The target was a DUF2459 domain-containing protein from unclassified Porticoccaceae.

Target sequence: MSDSQLYFCRDGIHTHLVIPSAALLRVLPELDEQLRGTQWARIGWGDYLYYGSAQQSLMLGLRALLLPTRATIAVLGISDINQYRSSYATGRTYSINANLGVIDAVVAFISRHFKVDKYHQLIKVRARDSGETFFQSRGIYMCINTCNNWTSRGLKIAGLRCLPRLNFLPSQVERSVRRNGYLPLPLLLPEPQQQSN

Starting nanobody, numbered sequentially along the chain: QVQLVESGGGLVQAGGSLRLSCAASGFIDDILRMAWYRQAPGKEREWVAAILPNLGRTRYADSVKGRFTISRDNAKNTVYLQMNSLKPEDTAVYYCNVILYGGDDDVELYWGQGTQVTVSA

A model of the two together, with the target as the first chain:
């Protein structure tokens, strides 16, 4: 069994898990539209109205924290992790060692959160211009169960010592990752002529 | 605690069939995934088939699709792998794997000891 890796990403108020696209496609082949030709799948979990909307407003964000709402699960394909992590100004990325069994456990955890219709198909909510696509998820989003709590659960399944029920803020998840001995990958700057003009 | 015991392996001629069983002892709740893996001599362990209960799905590796069938008997806490049209390339130790969602956001990952399948030409 060969060793592999997953990533934990923090960008602003959001945290994400990044796993091999091939591992996720083995169980959810309809994600080929989002993941074809990519090496990595970035997965996030959040509020149905705020996280899955085309326009994330302050009022929708406050509503998601204060009132129980339905959840969405977000999928974004990443071709090159270094290009991806160099494209955001303040984000941090951590490389987490994982064997095949651990990767499969994290994939199983992610997969159970997708809702399916009567034909066993994933239920798309919308897609952003970036290509990030949102699907209906099981679970209730609220102030005591946020995207950061969810990401922390995935990291605990990946073998990190953390307390997901206490990881409400992205900084708390990140602190947990560092306490497990991980450091953020060095900041990479994109070449100036390759950034959007 | 859960223990997994595989059985049903053996020697069979090419074109033959075998049915592997994986019996689980102990309390089984909140199953994330049930799967079969195999490992041929000198090769990496590879995934063969899986059941994902929350999605109502079964999935197969391309090399076995159409020949192997994974199934379960919930009453007996048993996972099966029906292997038809066996080829010498299917010779391997077959491992049962179960992933459970435990309390406090823990995952419990269980492997069996393996059962040998040998397919002669």
């Amino acid at each position: 069994m060969s060793d592999s890796q997953l990533y934990f990403c923090r960008d602003g108020i959001h945290t994400h898990l990044v796993i091999p696209s091939a591992a996720l496609l083995r169980v959810l082949p309809e994600l080929d539209e989002q993941l074809r030709g990519t090496q990595w799948a970035r997965i996030g979990w959040g509020d149905y109205l705020y996280y899955g909307s085309a326009q994330q407003s302050l009022m929708l964000g406050l509503r998601a924290l204060l009132l129980p709402t339905r959840a969405t699960i977000a999928v974004l394909g990443i071709s090159d992790i270094n290009q991806y992590r160099s494209s955001y100004a303040t984000g941090r990325t951590y490389s987490i060692n994982a064997n095949l069994g651990v990767i499969d456990a994290v994939v199983a955890f992610i997969s159970r959160h997708f809702k399916v219709d009567k034909y066993h198909q994933l239920i798309k909510v919308r897609a952003r211009d970036s290509g990030e696509t949102f699907f209906q998820s099981r679970g209730i989003y609220m102030c005591i169960n946020t995207c950061n709590n969810w990401t922390s659960r995935g990291l605990k399944i990946a073998g990190l010592r953390c307390l997901p029920r206490l990881n409400f803020l992205p900084s708390q998840v990140e602190r947990s990752v560092r306490r497990n001995g991980y450091l953020p990958l060095p900041l990479l700057l994109p070449e100036p002529q390759q950034q959007s003009n | 605690q859960v223990q997994l015991v595989e059985s049903g392996g053996g020697l069979v001629q090419a074109g033959g069939s075998l049915r592997l069983s994986c019996a689980a002892s102990g309390f089984i709740d909140d199953i994330l995934r049930m799967a079969w893996y195999r490992q041929a001599p000198g090769k990496e362990r590879e995934w063969v088939a899986a059941i994902l209960p929350n999605l109502g799905r079964t999935r197969y590796a391309d090399s076995v699709k159409g020949r192997f069938t994974i199934s379960r008997d919930n009453a007996k806490n048993t996972v099966y792998l029906q292997m038809n049209s066996l080829k010498p390339e299917d010779t391997a130790v077959y491992y049962c794997n179960v992933i459970l969602y435990g309390g406090d956001d823990d995952v419990e990952l269980y492997w069996g000891q393996g059962t040998q399948v040998t397919v002669s030409a």

All structures and binding changes were computed from modelled interfaces, not measured.

The CDR3 swap Y101->N was predicted to be neutral and was not kept. Tyrosine had rested against target R112, whereas asparagine hydrogen-bonded to it, and the salt bridge to that arginine passed from binder D30 to binder D105. The new polar contacts may have offset those lost.

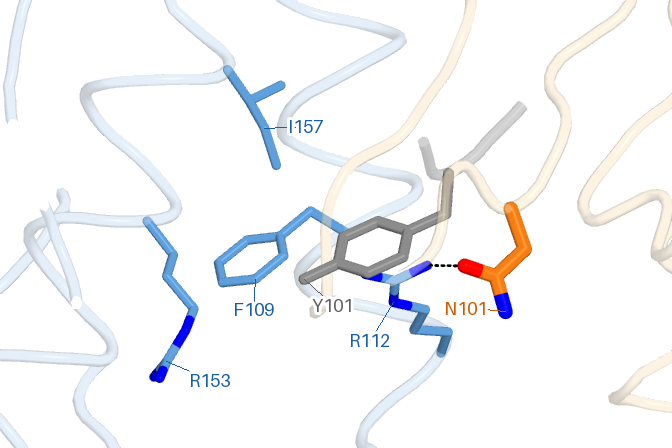
Y101->N with target F109, R112, R153 and I157, showing the old side chain in gray, the new one in orange and target residues in blue. Throughout, dashed lines are the polar contacts of just the one model drawn; a bond that most other predictions lack is treated as absent in the text.

The mutant R59->Y/I99->W was a poorer predicted binder. In the parent sequence, R59 of CDR2 hydrogen-bonded to the backbone of target R26 and lay against target V27 and P29, while I99 of CDR3 met target A105. The mutant could not be placed reliably, leaving it unclear which aromatic replacement was responsible.

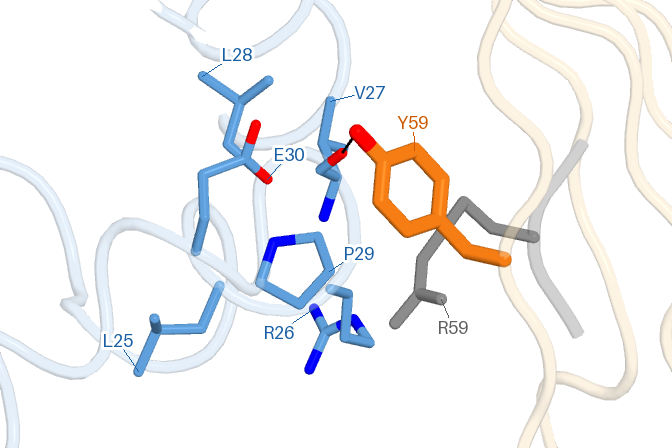
R59->Y beside target residues L25 to E30.

L32->R, in CDR1, was expected to reduce affinity sharply. The leucine had nestled against A108 and R112 on a target helix. No dependable pose emerged for the mutant, but a long, positive side chain would plausibly fit poorly against the alanine and repel the target's arginine.

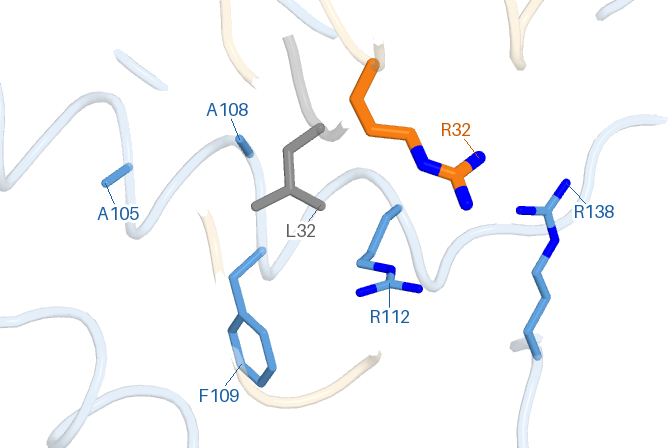
L32->R with target A105, A108, F109, R112 and R138.

R33->T/V107->A was predicted to bind more tightly and became the parent sequence. In CDR1, R33 had formed a salt bridge with target D104, whereas threonine only grazed target A108. In CDR3, alanine preserved valine's contact with target I157, which binder Y101 now also reached, although binder D104 lost its salt bridge to target R165. Smaller side chains may have let the loops settle against the target helices, but neither swap was tested alone.

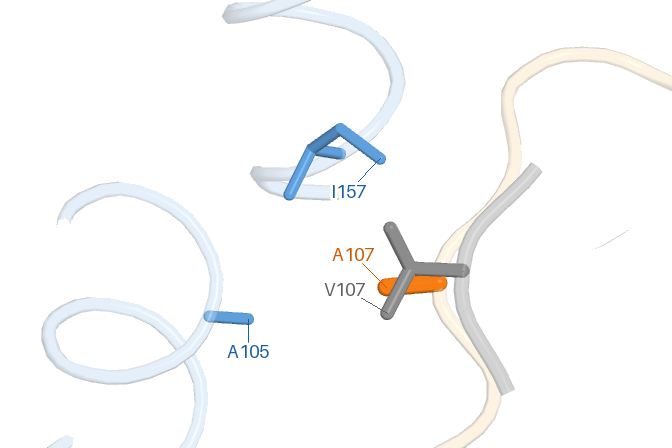
V107->A with target A105 and I157.

The CDR2 pair N54->H/G56->R was expected to enhance affinity and was carried forward. Histidine lay against target R112 as asparagine had, while arginine reached target loop residue H120 from a position that previously had no stable contact. Binder Y101 also gained contact with target F109. The broader interface may explain the benefit, which could not be assigned to either swap.

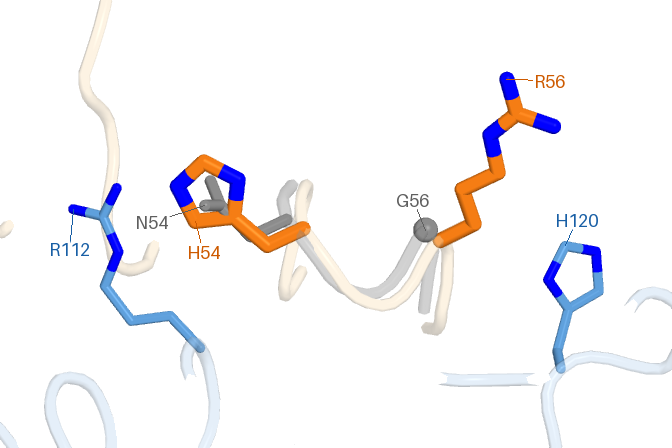
N54->H/G56->R with target R112 and H120.

R57->D/I99->M was predicted to be strongly deleterious. R57 of CDR2 had hydrogen-bonded to the backbone of target V27 and H120 and formed a salt bridge with target E30, while binder I99 had touched target A105. Aspartate cannot donate those bonds and would bring like charges together. This was a plausible cause, though the mutant's placement was uncertain and methionine may have contributed.

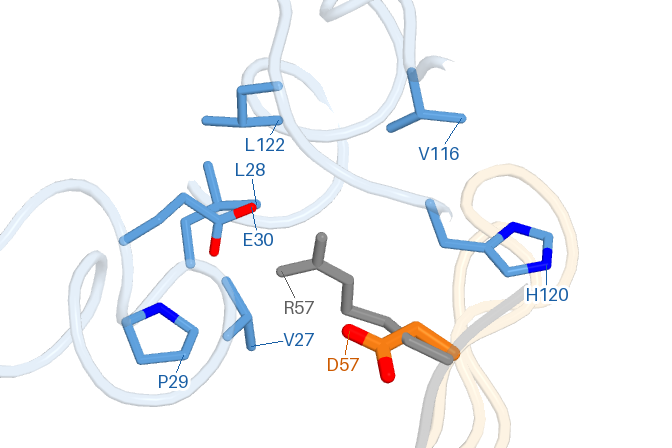
R57->D laid onto the parent's pose, with target residues including V27, E30 and H120.

T33->I/D106->I left predicted binding about the same, and the parent sequence stood. Isoleucine at binder position 33 sat more firmly against target A108, while at 106 it only brushed target K156 and I157, as aspartate had. Binder H54 gained a hydrogen bond to target R112 and binder D105 lost a salt bridge to target R165, changes that may have balanced out.

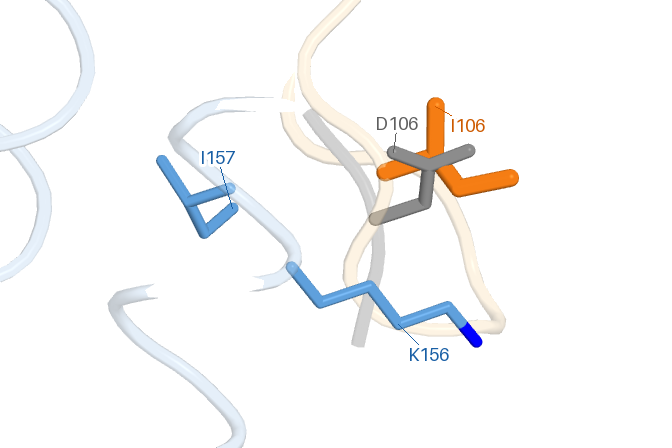
D106->I with target K156 and I157.

The mutant R57->Y/L109->Y was predicted to bind more weakly. In a shifted pose, Y57 engaged target R26 and V27 but lacked arginine's links to target E30 and H120. Binder residue 109 left target G101 and A105 to hydrogen-bond with the backbone of target K156 and I157, and framework Y37 lost its hold on target L100 and D104. The new contacts apparently did not make up for the old ones.

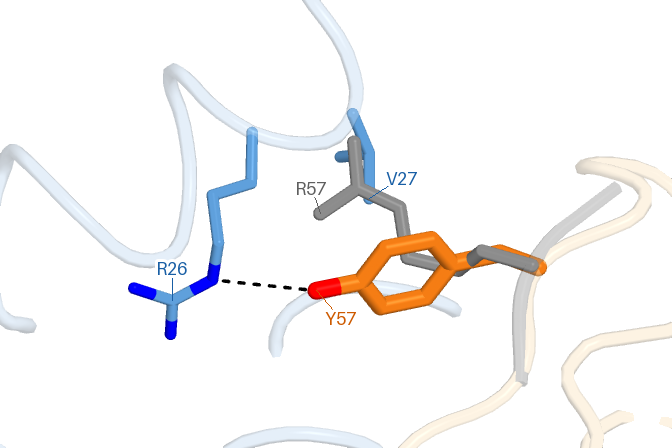
R57->Y with target R26 and V27, the old binder laid onto the new pose.

D106->T was predicted to be beneficial and entered the parent sequence. Where aspartate had only skimmed target K156 and I157, this CDR3 threonine settled against the lysine. Neighbouring binder D105 lost its salt bridges to target R153 and R165, suggesting that close fit mattered more here than charge pairing.

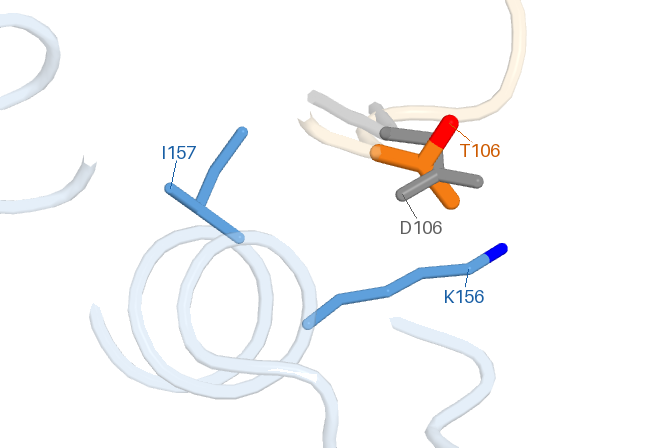
D106->T with target K156 and I157.

G103->P was expected neither to help nor to hurt, and was not adopted. Neither residue made a lasting contact with the target, and CDR3 seemed to tolerate the stiffer backbone without profiting from it.

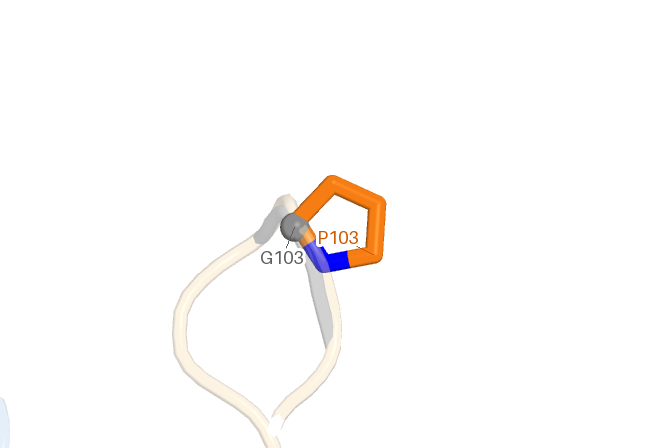
G103->P, with no target residue near enough to draw.

R59->G/A107->W gave a far poorer predicted binder. Glycine removed the side chain that had bonded to the backbone of target R26 and covered target V27 and P29. Tryptophan added considerable bulk where alanine had fitted against target I157. Either could have disrupted the interface, and no trustworthy pose was available to distinguish them.

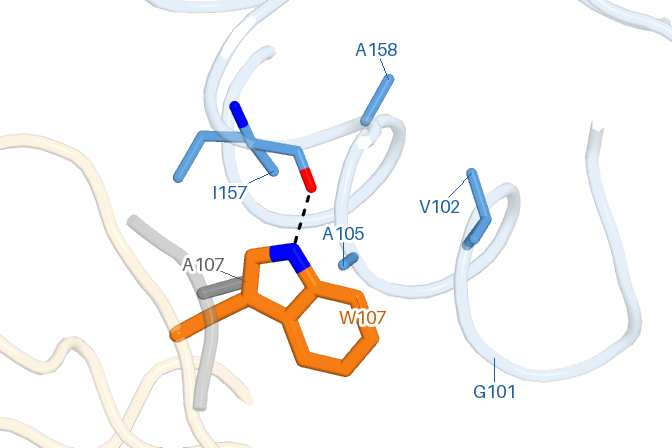
A107->W with target G101, V102, A105, I157 and A158.

Predicted affinity was essentially unchanged by D30->E/L52->I, which was not retained. Both swaps conserved their chemistry and their partners: binder E30 kept the salt bridge to target R112, and binder I52 stayed against target V27. Gains elsewhere, such as binder H54 bonding to the backbone of target S111, came with small losses in packing.

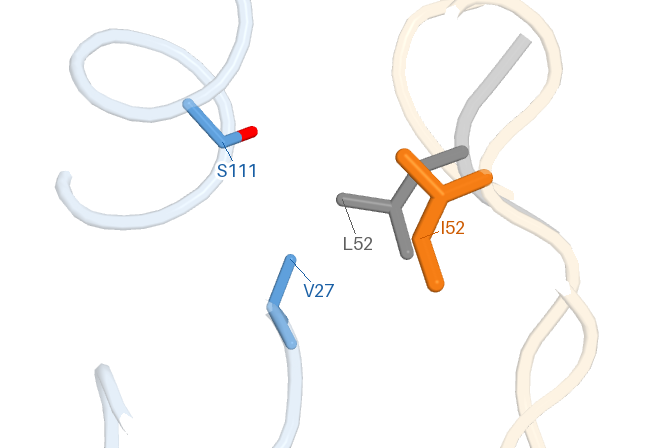
L52->I with target V27 and S111.

D30->E/Y101->F was expected to hurt binding. Binder E30 again preserved the salt bridge, but phenylalanine touched only target I157, whereas tyrosine had also reached target F109 and R112. Because D30->E had been tolerated in another pairing, Y101->F was the likelier cause. Together with the neutral asparagine swap in an earlier parent sequence, this hinted that a polar group at position 101 helped engage target R112.

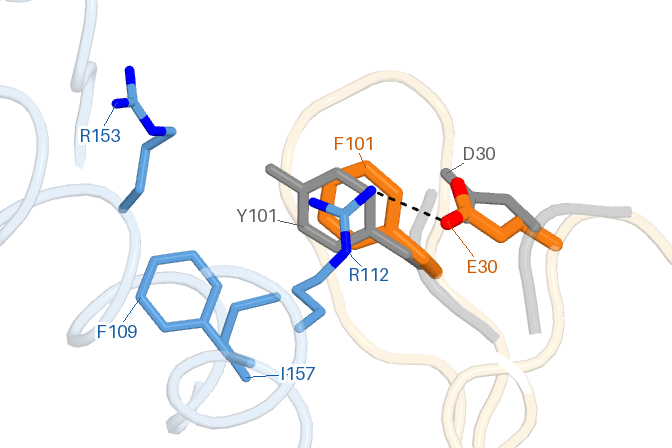
D30->E/Y101->F with target F109, R112, R153 and I157.

The CDR3 swap L109->P was predicted to be deleterious. Leucine had covered target G101, where the absence of a side chain exposes the helix surface, and proline made no persistent contact. The lost packing probably contributed, perhaps along with proline's constraint on the backbone.

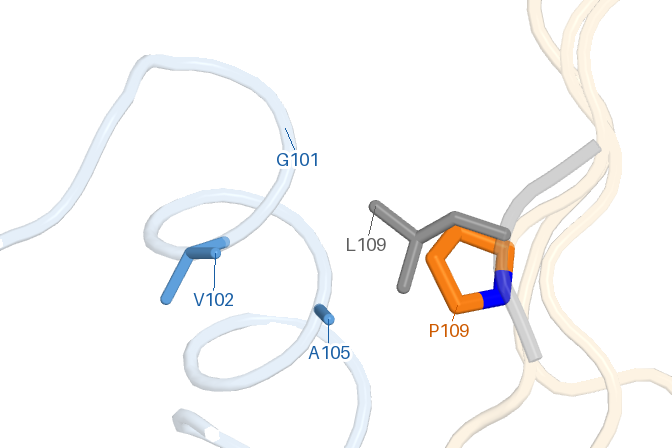
L109->P with target G101, V102 and A105.

R57->Y/A107->L was predicted to bind much more weakly. Tyrosine could not supply arginine's combination of a salt bridge to target E30 and backbone bonds to target V27 and H120, and leucine may have crowded target I157 where alanine had fitted. Both explanations were tentative because the model found no convincing arrangement for the complex.

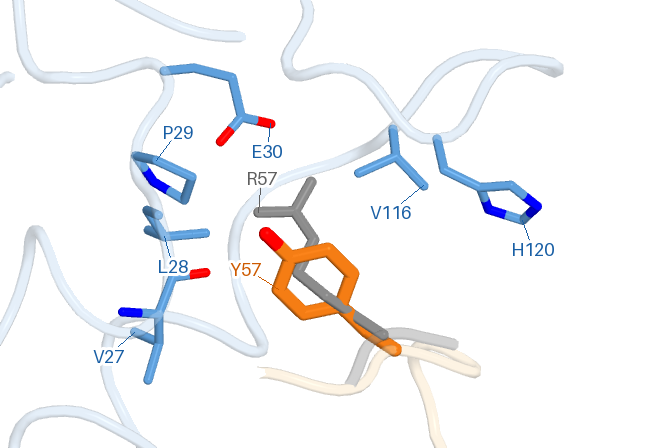
R57->Y laid onto the parent's pose, with target residues including V27, E30 and H120.

D105->G was predicted to be neutral, so the parent sequence was kept. Aspartate had leaned on target R153, while glycine made a main-chain hydrogen bond with the backbone of target I157. Binder D104 picked up a salt bridge to target R153 as binder T106 lost contact with target K156, suggesting that this stretch of CDR3 could trade contacts at little cost.

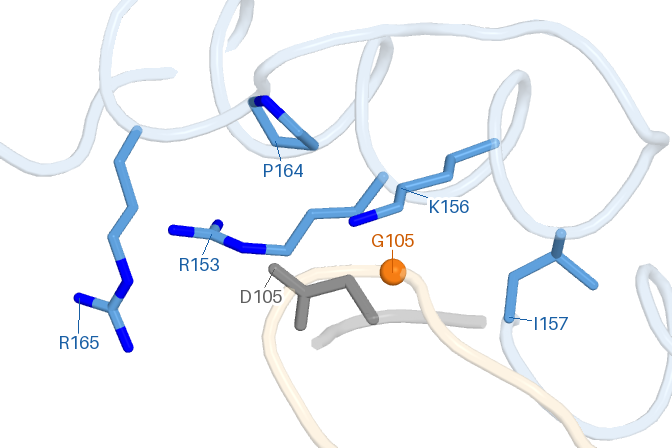
D105->G with target R153, K156, I157, P164 and R165.

R57->Q/D104->T was expected to reduce affinity. Glutamine scarcely reached target H120 and retained none of arginine's hydrogen bonds or its salt bridge. At binder position 104, threonine kept the backbone hydrogen bond to target K156, so the loss more probably arose at position 57.

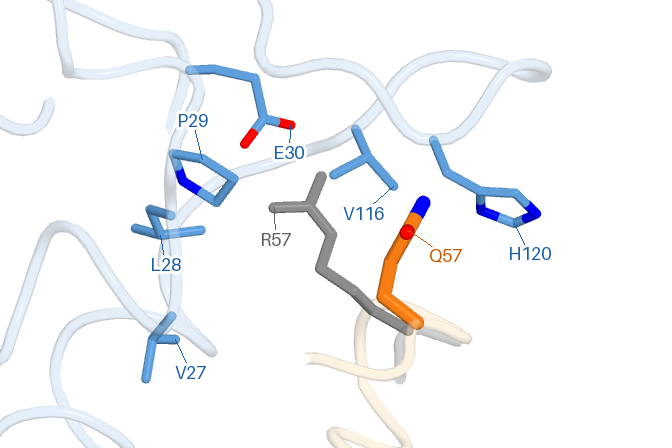
R57->Q with target V27, L28, P29, E30, V116 and H120.

The best design overall carried R33->T/N54->H/G56->R/D106->T/V107->A. It was a far better predicted binder than the starting nanobody, and its interface was modelled with confidence.

Final sequence: QVQLVESGGGLVQAGGSLRLSCAASGFIDDILTMAWYRQAPGKEREWVAAILPHLRRTRYADSVKGRFTISRDNAKNTVYLQMNSLKPEDTAVYYCNVILYGGDDTAELYWGQGTQVTVSA

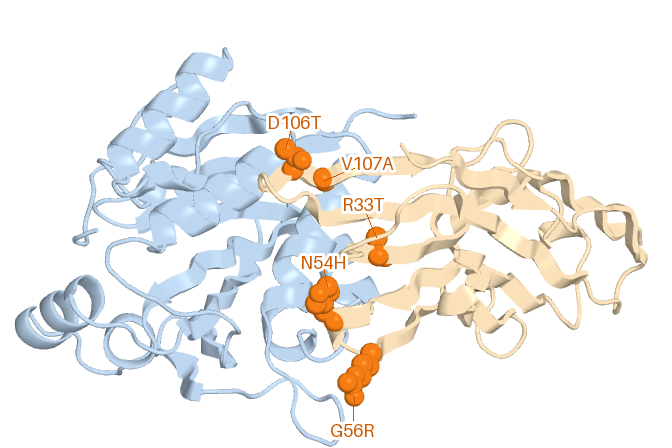
The whole final complex, with the target in pale blue, the binder in pale orange and side chains that differ from the start as orange spheres.

Overall, the predictions favored a binder that held the target's R26 to E30 segment and H120 with CDR2 arginines. Every mutant lacking binder R57 or R59 fared worse, although each carried a second swap, and adding H54 with R56 helped. Along the target helix spanning G101 to R112, the preferred design placed hydrophobic L32, I99 and L109, supported by framework Y37. It met target R112 with an acidic residue at binder position 30 and with Y101, whose ring and hydroxyl offered both packing and polarity. Compact side chains were favored at binder positions 33 and 107, tested together, and threonine at 106, while positions 103 and 105 tolerated the swaps tried and several CDR3 salt bridges appeared dispensable. The predictions argued against arginine at binder position 32 and proline at 109 and, on the less direct evidence of paired swaps, against losing R57 or R59, phenylalanine at 101, and larger side chains at 99 or 107.